Biochemist: How does a nanobody grip a surface of beta strands where aromatic and aliphatic side chains lie among acidic ones? It has to cover the greasy parts without stranding charges away from water. The target is a DUF4382 domain-containing protein from Cyanobacteriota.

Target sequence: MDRTWSLSLAVIPFLLGTIACTQSPDAQVGTLELRANGEDFIRQGFTSKDGWQIEFDYVYANIQNVIAYQSEPPFNPDTDVEIAAEINVLLTESAKVDLAEGNENAAPILVKQVETPAGRYNALSWELFSDTEPSLVLIGAATRDGTTIPFEITMNPSLAFFCGDFVGDQRKGILEPEGTADVEATFHFDHLFGDIDAPADEIINRGALGFDPFAALAQDGVVNLTPEDLETKLTKVEKIQLADIYKGLGHVGEGHCRAEEV

Starting nanobody: QLQLVETGGGLVKPGGSLRLSCVVSGFTFFLARMAWVRQAPGKELEWVSSIRVFGDKKYYEDSVKGRFTISTDNAKNTLYLQMSSLKPEDTAVYYCARAYGVSSGGLFAHWGQGTQVTVSS

Here is the predicted structure of the unmutated complex.
Amino acid sequence: MDRTWSLSLAVIPFLLGTIACTQSPDAQVGTLELRANGEDFIRQGFTSKDGWQIEFDYVYANIQNVIAYQSEPPFNPDTDVEIAAEINVLLTESAKVDLAEGNENAAPILVKQVETPAGRYNALSWELFSDTEPSLVLIGAATRDGTTIPFEITMNPSLAFFCGDFVGDQRKGILEPEGTADVEATFHFDHLFGDIDAPADEIINRGALGFDPFAALAQDGVVNLTPEDLETKLTKVEKIQLADIYKGLGHVGEGHCRAEEV
Amino acid sequence: QLQLVETGGGLVKPGGSLRLSCVVSGFTFFLARMAWVRQAPGKELEWVSSIRVFGDKKYYEDSVKGRFTISTDNAKNTLYLQMSSLKPEDTAVYYCARAYGVSSGGLFAHWGQGTQVTVSS
Repeated sequence: MDRTWSLSLAVIPFLLGTIACTQSPDAQVGTLELRANGEDFIRQGFTSKDGWQIEFDYVYANIQNVIAYQSEPPFNPDTDVEIAAEINVLLTESAKVDLAEGNENAAPILVKQVETPAGRYNALSWELFSDTEPSLVLIGAATRDGTTIPFEITMNPSLAFFCGDFVGDQRKGILEPEGTADVEATFHFDHLFGDIDAPADEIINRGALGFDPFAALAQDGVVNLTPEDLETKLTKVEKIQLADIYKGLGHVGEGHCRAEEV
Repeated sequence: QLQLVETGGGLVKPGGSLRLSCVVSGFTFFLARMAWVRQAPGKELEWVSSIRVFGDKKYYEDSVKGRFTISTDNAKNTLYLQMSSLKPEDTAVYYCARAYGVSSGGLFAHWGQGTQVTVSS
């Protein structure tokens, strides 16, 4: 449009292509934000299935190879083997996040912003993995019946999560040209500790460890557990539970993901 | 084994400087909330400075702001306190400590042995 009146009737034909040049920015791209979320309970604290009020100083996760996809057809983590997508974007090779950062009203953690093709990002994959550092560390304090136990629980799961569309906010992943949208890696720690507000016989509580197995390993009133401690000091049943719990951590809002060992 | 070992104390004249070090082991240092706490002769323990190592968020008691600097070297699992413009009232045993918990105002669960700082003419 702006080129049209710069096209005067100059004789030399090559000038008539001038309009060339002054177009708005490529309207087919926008900014995609990667966000991480440990849910409100991580920032507020919550009560485990076995009655411990848990509060966190840090919930450290090392995430790697985060990829957003425009999949067609939409990926179903329950039935599909691979995410089929013509457009996929590496959002970050790695990021270290504290899921407990901020107050109870803070937005999900902003991890990265990437300029990407506009469209609907309806699948997400990432790894909970690191070669050189723990992939998951929980630090805080747990209180029951007037007893407070500080804890540092170092875990080292090595998993990839393959997720479909975000379940919750319908605006997630919808990126308009020159717009901004976000995708979210969500972690559900009620799978680890359970939730006293759920019935004891619900799957979330039956599968969870609670805090009692960790409290039983306290020394001088403090829980300080390494991955080696978890391997050698938990019972066989508890270790099997923990392995299954890790596979259930990764979500996209309330949407489940398929987990695979890395 | 959790260990916190302070060094760097000594005798210094008013206006002088010292650097305290605290080498730690037995916990994940880069995810620690660390503090310096001091006790002057005949006085109660006084919080001096703290740091949330991840995110490098630093805090100071009012009387030391601008004079003391808390820092870390994560590769060496070491906490530092750089003290300058020292005053006689800074004379104390200085302890390195690790804090836990948010809602209880911080529980100092692990302590070092302490290092003496004496500021005297």

Structural biologist: The structures and every shift in binding are computed predictions, with no measurement to confirm them. Numbering runs sequentially along each chain, not by an antibody scheme.

Biochemist: What does the binder's Gly101 to Lys do in CDR3?

Structural biologist: It is predicted to weaken binding greatly. The glycine backbone hydrogen-bonds to target Asp57, whereas the lysine variant has no reliable placement. There may be no room for a side chain, even one of complementary charge. The starting sequence remains the working design.

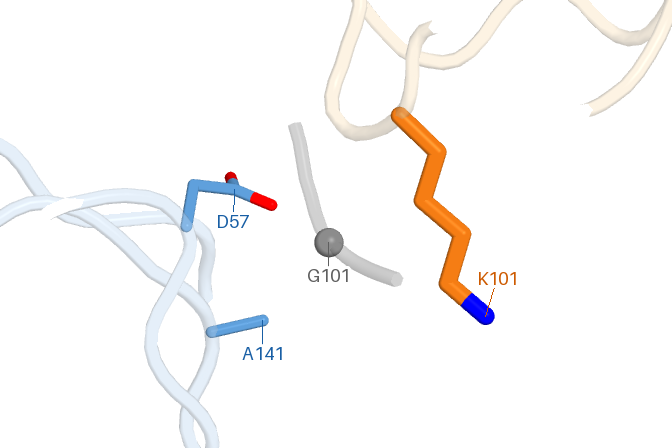
Gly101 to Lys, overlaid on the earlier pose, with the old residue gray, the new one orange and target Asp57 and Ala141 blue. In every panel, a dashed line is a polar contact in that particular model; a bond that most other predictions lack is treated as absent in the text.

Biochemist: And Arg33 to Gln in CDR1, with Arg52 to Asn in CDR2?

Structural biologist: Predicted affinity falls steeply. Arg33 only grazes target Tyr58, but Arg52 rests against that ring, hydrogen-bonds to the target's Asp57 backbone and pairs with its Asp98. The variant gives no trustworthy complex. Losing two positive charges beside these acids is a plausible cause, though neither replacement can be singled out.

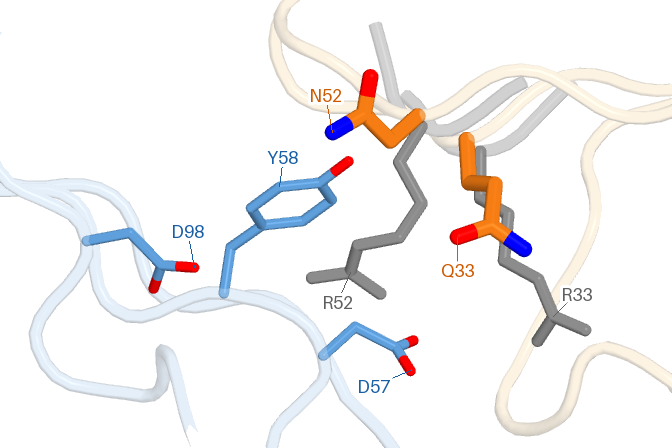
Arg33 to Gln and Arg52 to Asn, overlaid on the earlier pose beside target Asp57, Tyr58 and Asp98.

Biochemist: What about Tyr100 to Phe in CDR3?

Structural biologist: That is expected to help, and it enters the working design. Both rings lie against target Ile139 and Pro150, a nonpolar patch that probably has little use for a hydroxyl. Binder Val102 and Ser103 also gain backbone hydrogen bonds to target Glu55.

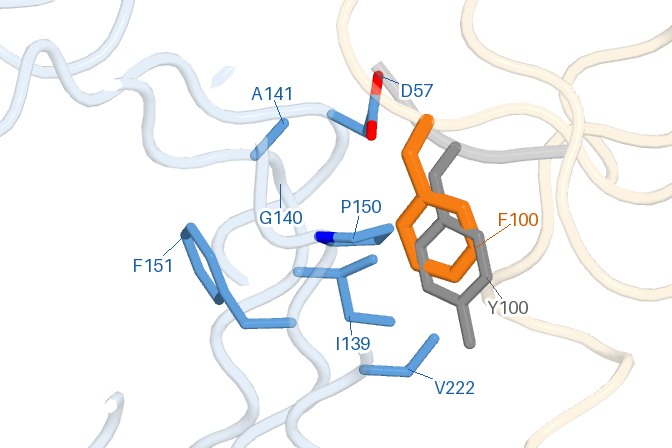
Tyr100 to Phe near target Ile139 and Pro150.

Biochemist: How does Val53 to Phe fare in CDR2?

Structural biologist: It makes a far poorer predicted binder. The valine backbone hydrogen-bonds to target Tyr58, and with phenylalanine the docking becomes uncertain. The larger ring may prevent that close approach.

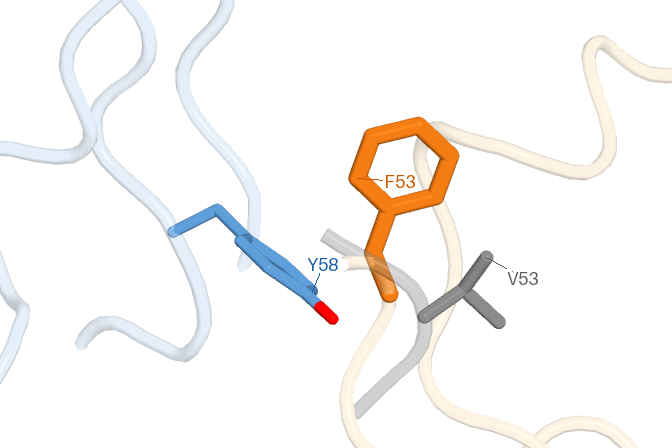
Val53 to Phe, overlaid on the earlier pose beside target Tyr58.

Biochemist: And Phe30 to Glu in CDR1?

Structural biologist: It is expected to hurt. Phenylalanine leans on target Tyr60, while glutamate finds no lasting partner, presumably because a carboxylate is a poor substitute for a ring face. The binder also loses contacts elsewhere with target Ile139, Glu55 and Val222.

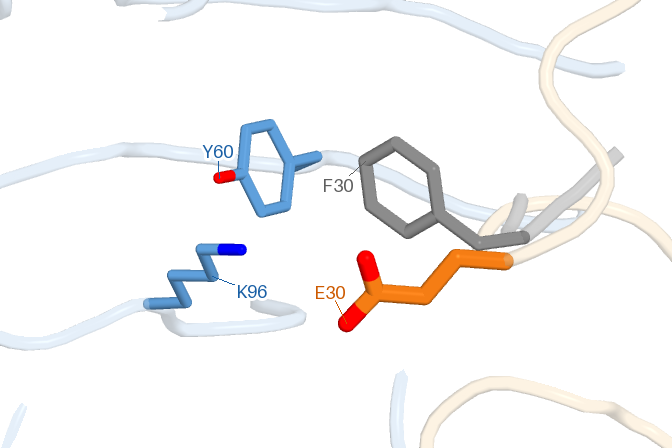
Phe30 to Glu near target Tyr60 and Lys96.

Biochemist: What follows from Ala109 to Ser in CDR3?

Structural biologist: Predicted affinity drops sharply. Alanine just brushes target Pro150, and serine brushes both it and target Val222, which hardly explains so large an effect. Binder Val102 and Ser103 lose their hydrogen bonds to target Glu55, so the loop may shift.

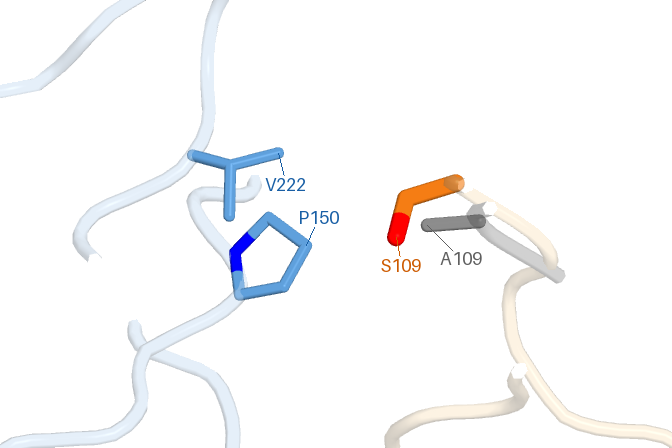
Ala109 to Ser near target Pro150 and Val222.

Biochemist: What about Phe54 to Tyr in CDR2?

Structural biologist: This is predicted to weaken binding. Phenylalanine nestles among target Tyr58, Tyr60, Lys96, Val97 and Asp98. Tyrosine gains a hydrogen bond to the Lys96 backbone but keeps only the packing with Tyr58 and Asp98. Satisfying the hydroxyl may pull the ring out of its seat.

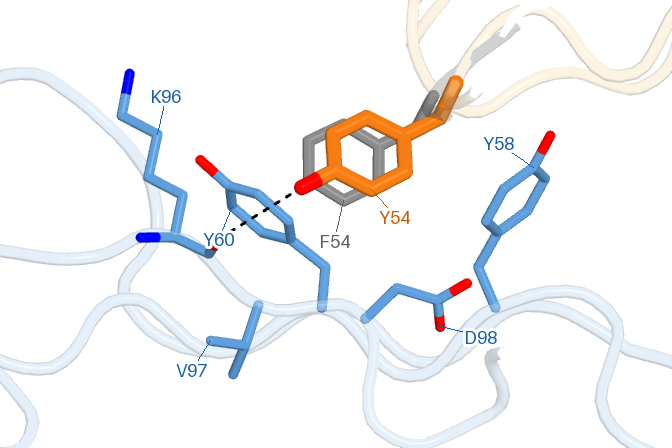
Phe54 to Tyr among target Tyr58, Tyr60, Lys96, Val97 and Asp98.

Biochemist: And Arg52 to Lys together with Phe54 to Leu?

Structural biologist: The pair gives a poorer predicted binder. Each new side chain touches only target Tyr58. Position 52 loses its hydrogen bond and salt bridge, and position 54 most of its packing, so either could be responsible.

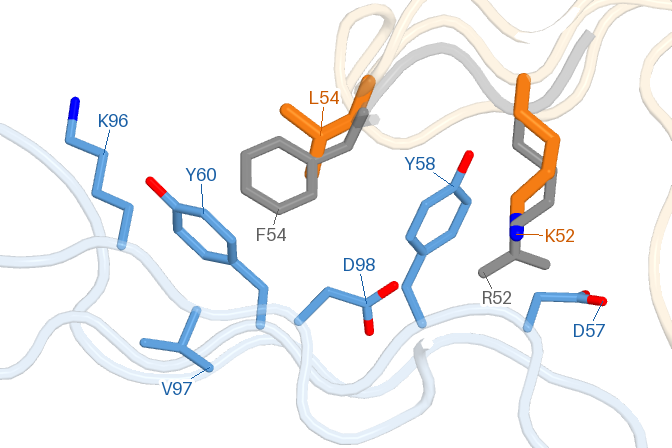
Arg52 to Lys and Phe54 to Leu near target Asp57, Tyr58 and Asp98.

Biochemist: What about Arg52 to Lys together with Phe30 to Trp?

Structural biologist: Predicted affinity rises, and both replacements join the working design. Here lysine keeps arginine's contacts with target Asp57, Tyr58 and Asp98, while tryptophan takes over against target Tyr60. Binder Phe54 adds a backbone hydrogen bond to target Tyr58. The fit may be closer, but this step cannot apportion the credit.

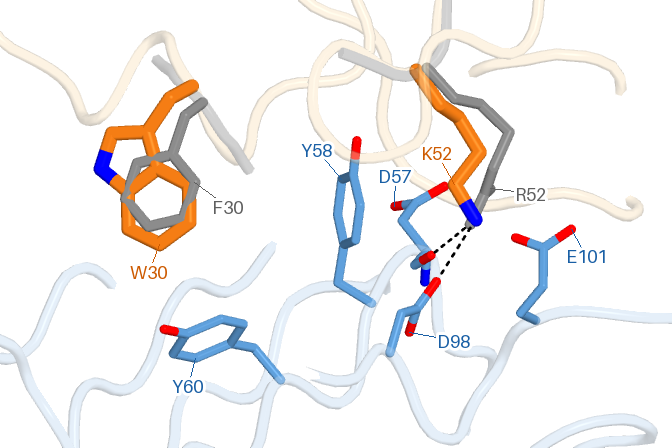
Phe30 to Trp and Arg52 to Lys near target Asp57, Tyr58, Tyr60 and Asp98.

Biochemist: How does Ala109 to Val compare with that?

Structural biologist: It is predicted to strengthen binding and is carried forward. Alanine has no persistent contact in this design, while valine reaches target Pro150. Given the serine result, nonpolar bulk seems to suit this spot. Binder Lys57 also comes against target Glu101, although binder Thr28 loses its hydrogen bond to target Glu152.

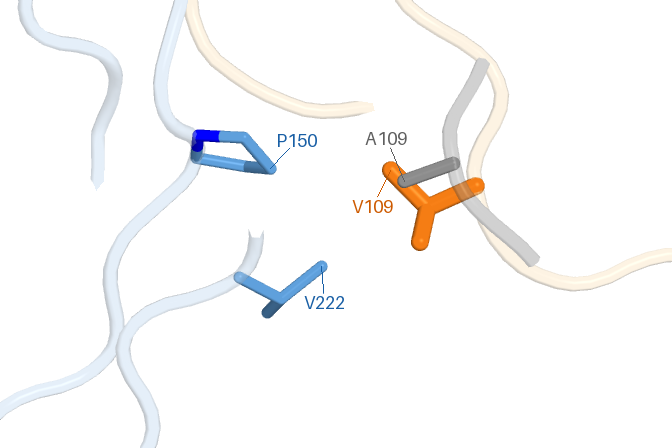
Ala109 to Val near target Pro150 and Val222.

Biochemist: What does Phe54 to Glu do?

Structural biologist: It is expected to hurt badly. The backbone hydrogen bond and packing with target Tyr58 survive, but the ring's other contacts go, as does binder Lys57's with target Glu101. Nearby target Asp98 probably repels the new charge too.

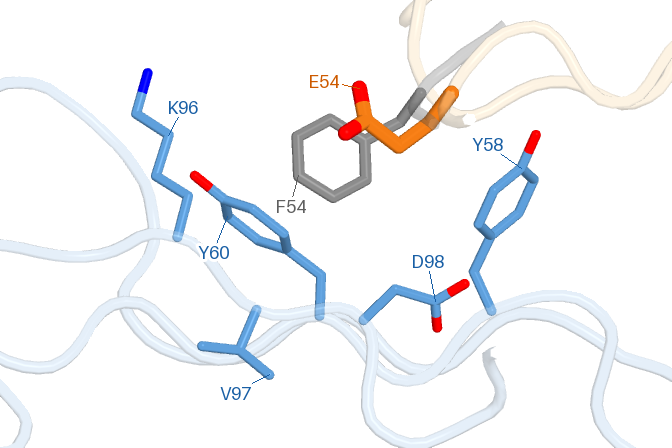
Phe54 to Glu near target Tyr58, Lys96 and Asp98.

Biochemist: And Phe54 to Arg?

Structural biologist: Predicted affinity again falls a long way. The aromatic contacts give way to a complex too uncertain to interpret. Since neither charge serves, the site seems to favor a nonpolar ring.

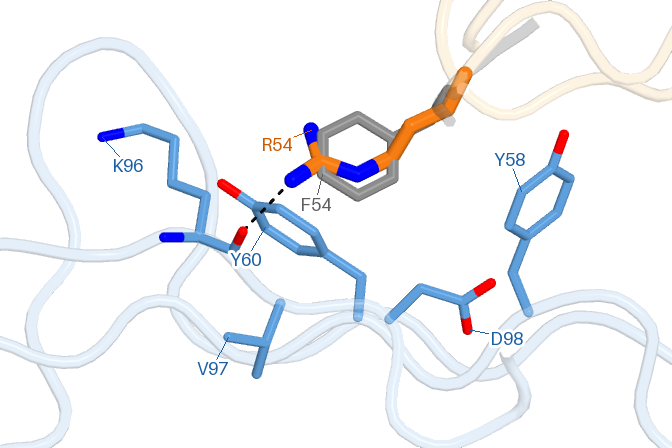
Phe54 to Arg, overlaid on the earlier pose beside target Tyr58, Tyr60 and Asp98.

Biochemist: What about Phe54 to Leu on its own?

Structural biologist: That is a much poorer predicted binder. Leucine packs only against target Tyr58 and loses the backbone hydrogen bond, while binder Leu31 and Lys57 each shed a contact. Being hydrophobic is apparently not enough without the ring's reach and flat shape.

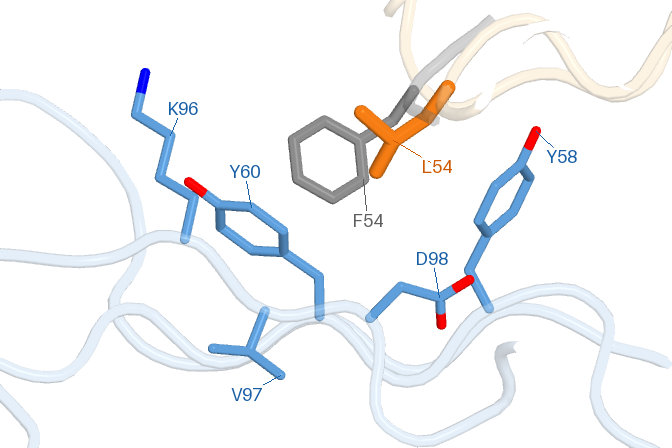
Phe54 to Leu near target Tyr58, Tyr60 and Val97.

Biochemist: How does Leu31 to Tyr fare in CDR1?

Structural biologist: It is predicted to weaken binding markedly. Leucine fits among target Tyr58, Tyr60, Val137 and Ile139. Tyrosine trades Tyr58 for packing and a hydrogen bond with target Glu152. Binder Trp30 gains target Lys96, but binder Phe54 leaves target Val97, and binder Lys57 loses its packing and salt bridge with target Glu101. The extra bulk may displace CDR2.

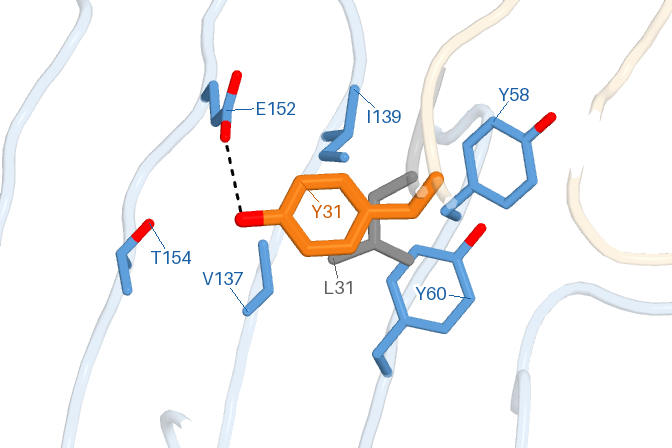
Leu31 to Tyr among target Tyr58, Tyr60, Val137, Ile139 and Glu152.

Biochemist: And Thr28 to His in CDR1, with Phe54 to Tyr?

Structural biologist: Together they are expected to hurt severely. Threonine only skims target Glu152, whereas histidine lies against it and hydrogen-bonds to it and to target Thr154. Tyrosine, however, again trades packing for a bond to the target's Lys96 backbone. Binder Lys52 loses its polar links to target Asp57 and Asp98, and binder Leu31 leaves target Tyr58. These losses probably outweigh the new bonds, though histidine's own effect is unresolved.

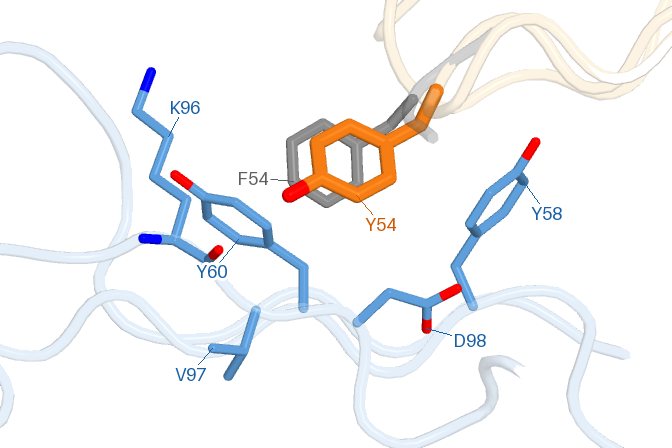
Phe54 to Tyr near target Tyr58, Lys96 and Asp98.

Biochemist: What happens with Trp30 to Phe?

Structural biologist: Predicted affinity is essentially unchanged, so tryptophan stays. Either ring rests on target Tyr60. This hints that Lys52 mattered more in their joint gain, although the design has since acquired Val109.

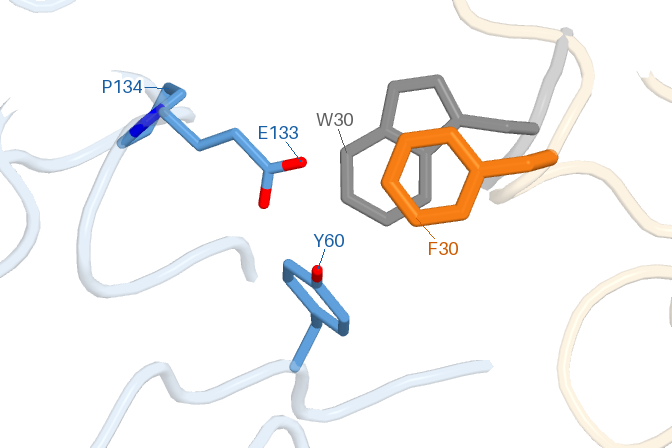
Trp30 to Phe near target Tyr60, Glu133 and Pro134.

Biochemist: Which design comes out best overall?

Structural biologist: The one carrying Phe30 to Trp, Arg52 to Lys, Tyr100 to Phe and Ala109 to Val. It is a far better predicted binder than the start, with a confidently modelled interface.

Its sequence: QLQLVETGGGLVKPGGSLRLSCVVSGFTFWLARMAWVRQAPGKELEWVSSIKVFGDKKYYEDSVKGRFTISTDNAKNTLYLQMSSLKPEDTAVYYCARAFGVSSGGLFVHWGQGTQVTVSS

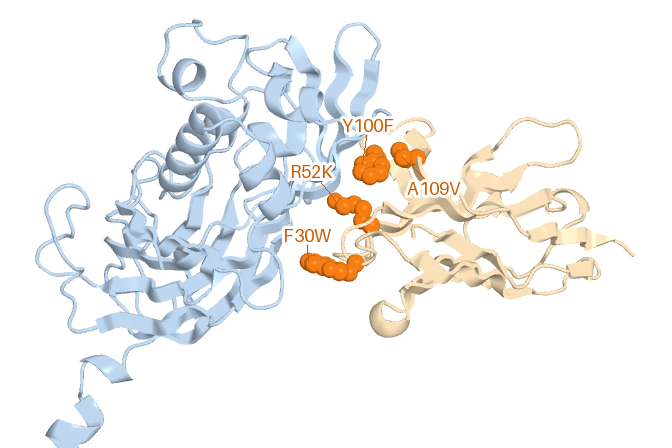
The whole final complex, with the target pale blue, the binder pale orange and the side chains that differ from the start as orange spheres.

Biochemist: So what does this target want from a binder?

Structural biologist: The predictions favor well-fitted nonpolar side chains bordered by positive charges. Around target Tyr58 and Tyr60, that means Phe or Trp at binder position 30, Leu at 31 and especially Phe at 54. Around target Pro150, it means Phe at 100 and Val at 109, alongside binder Leu107. A positive side chain at 52 pairs with target Asp98, while binder Arg33, Lys57 and Arg98 meet target Asp57, Glu101 and Glu152 respectively, though no step isolates those three pairs.

The predictions argue against enlarging binder Gly101 or Val53, whose backbones bond to the target, against neutralizing positions 33 and 52 together, and against polar or charged replacements at 30, 54 and 109. An added hydrogen bond is not expected to pay when it disturbs the surrounding packing.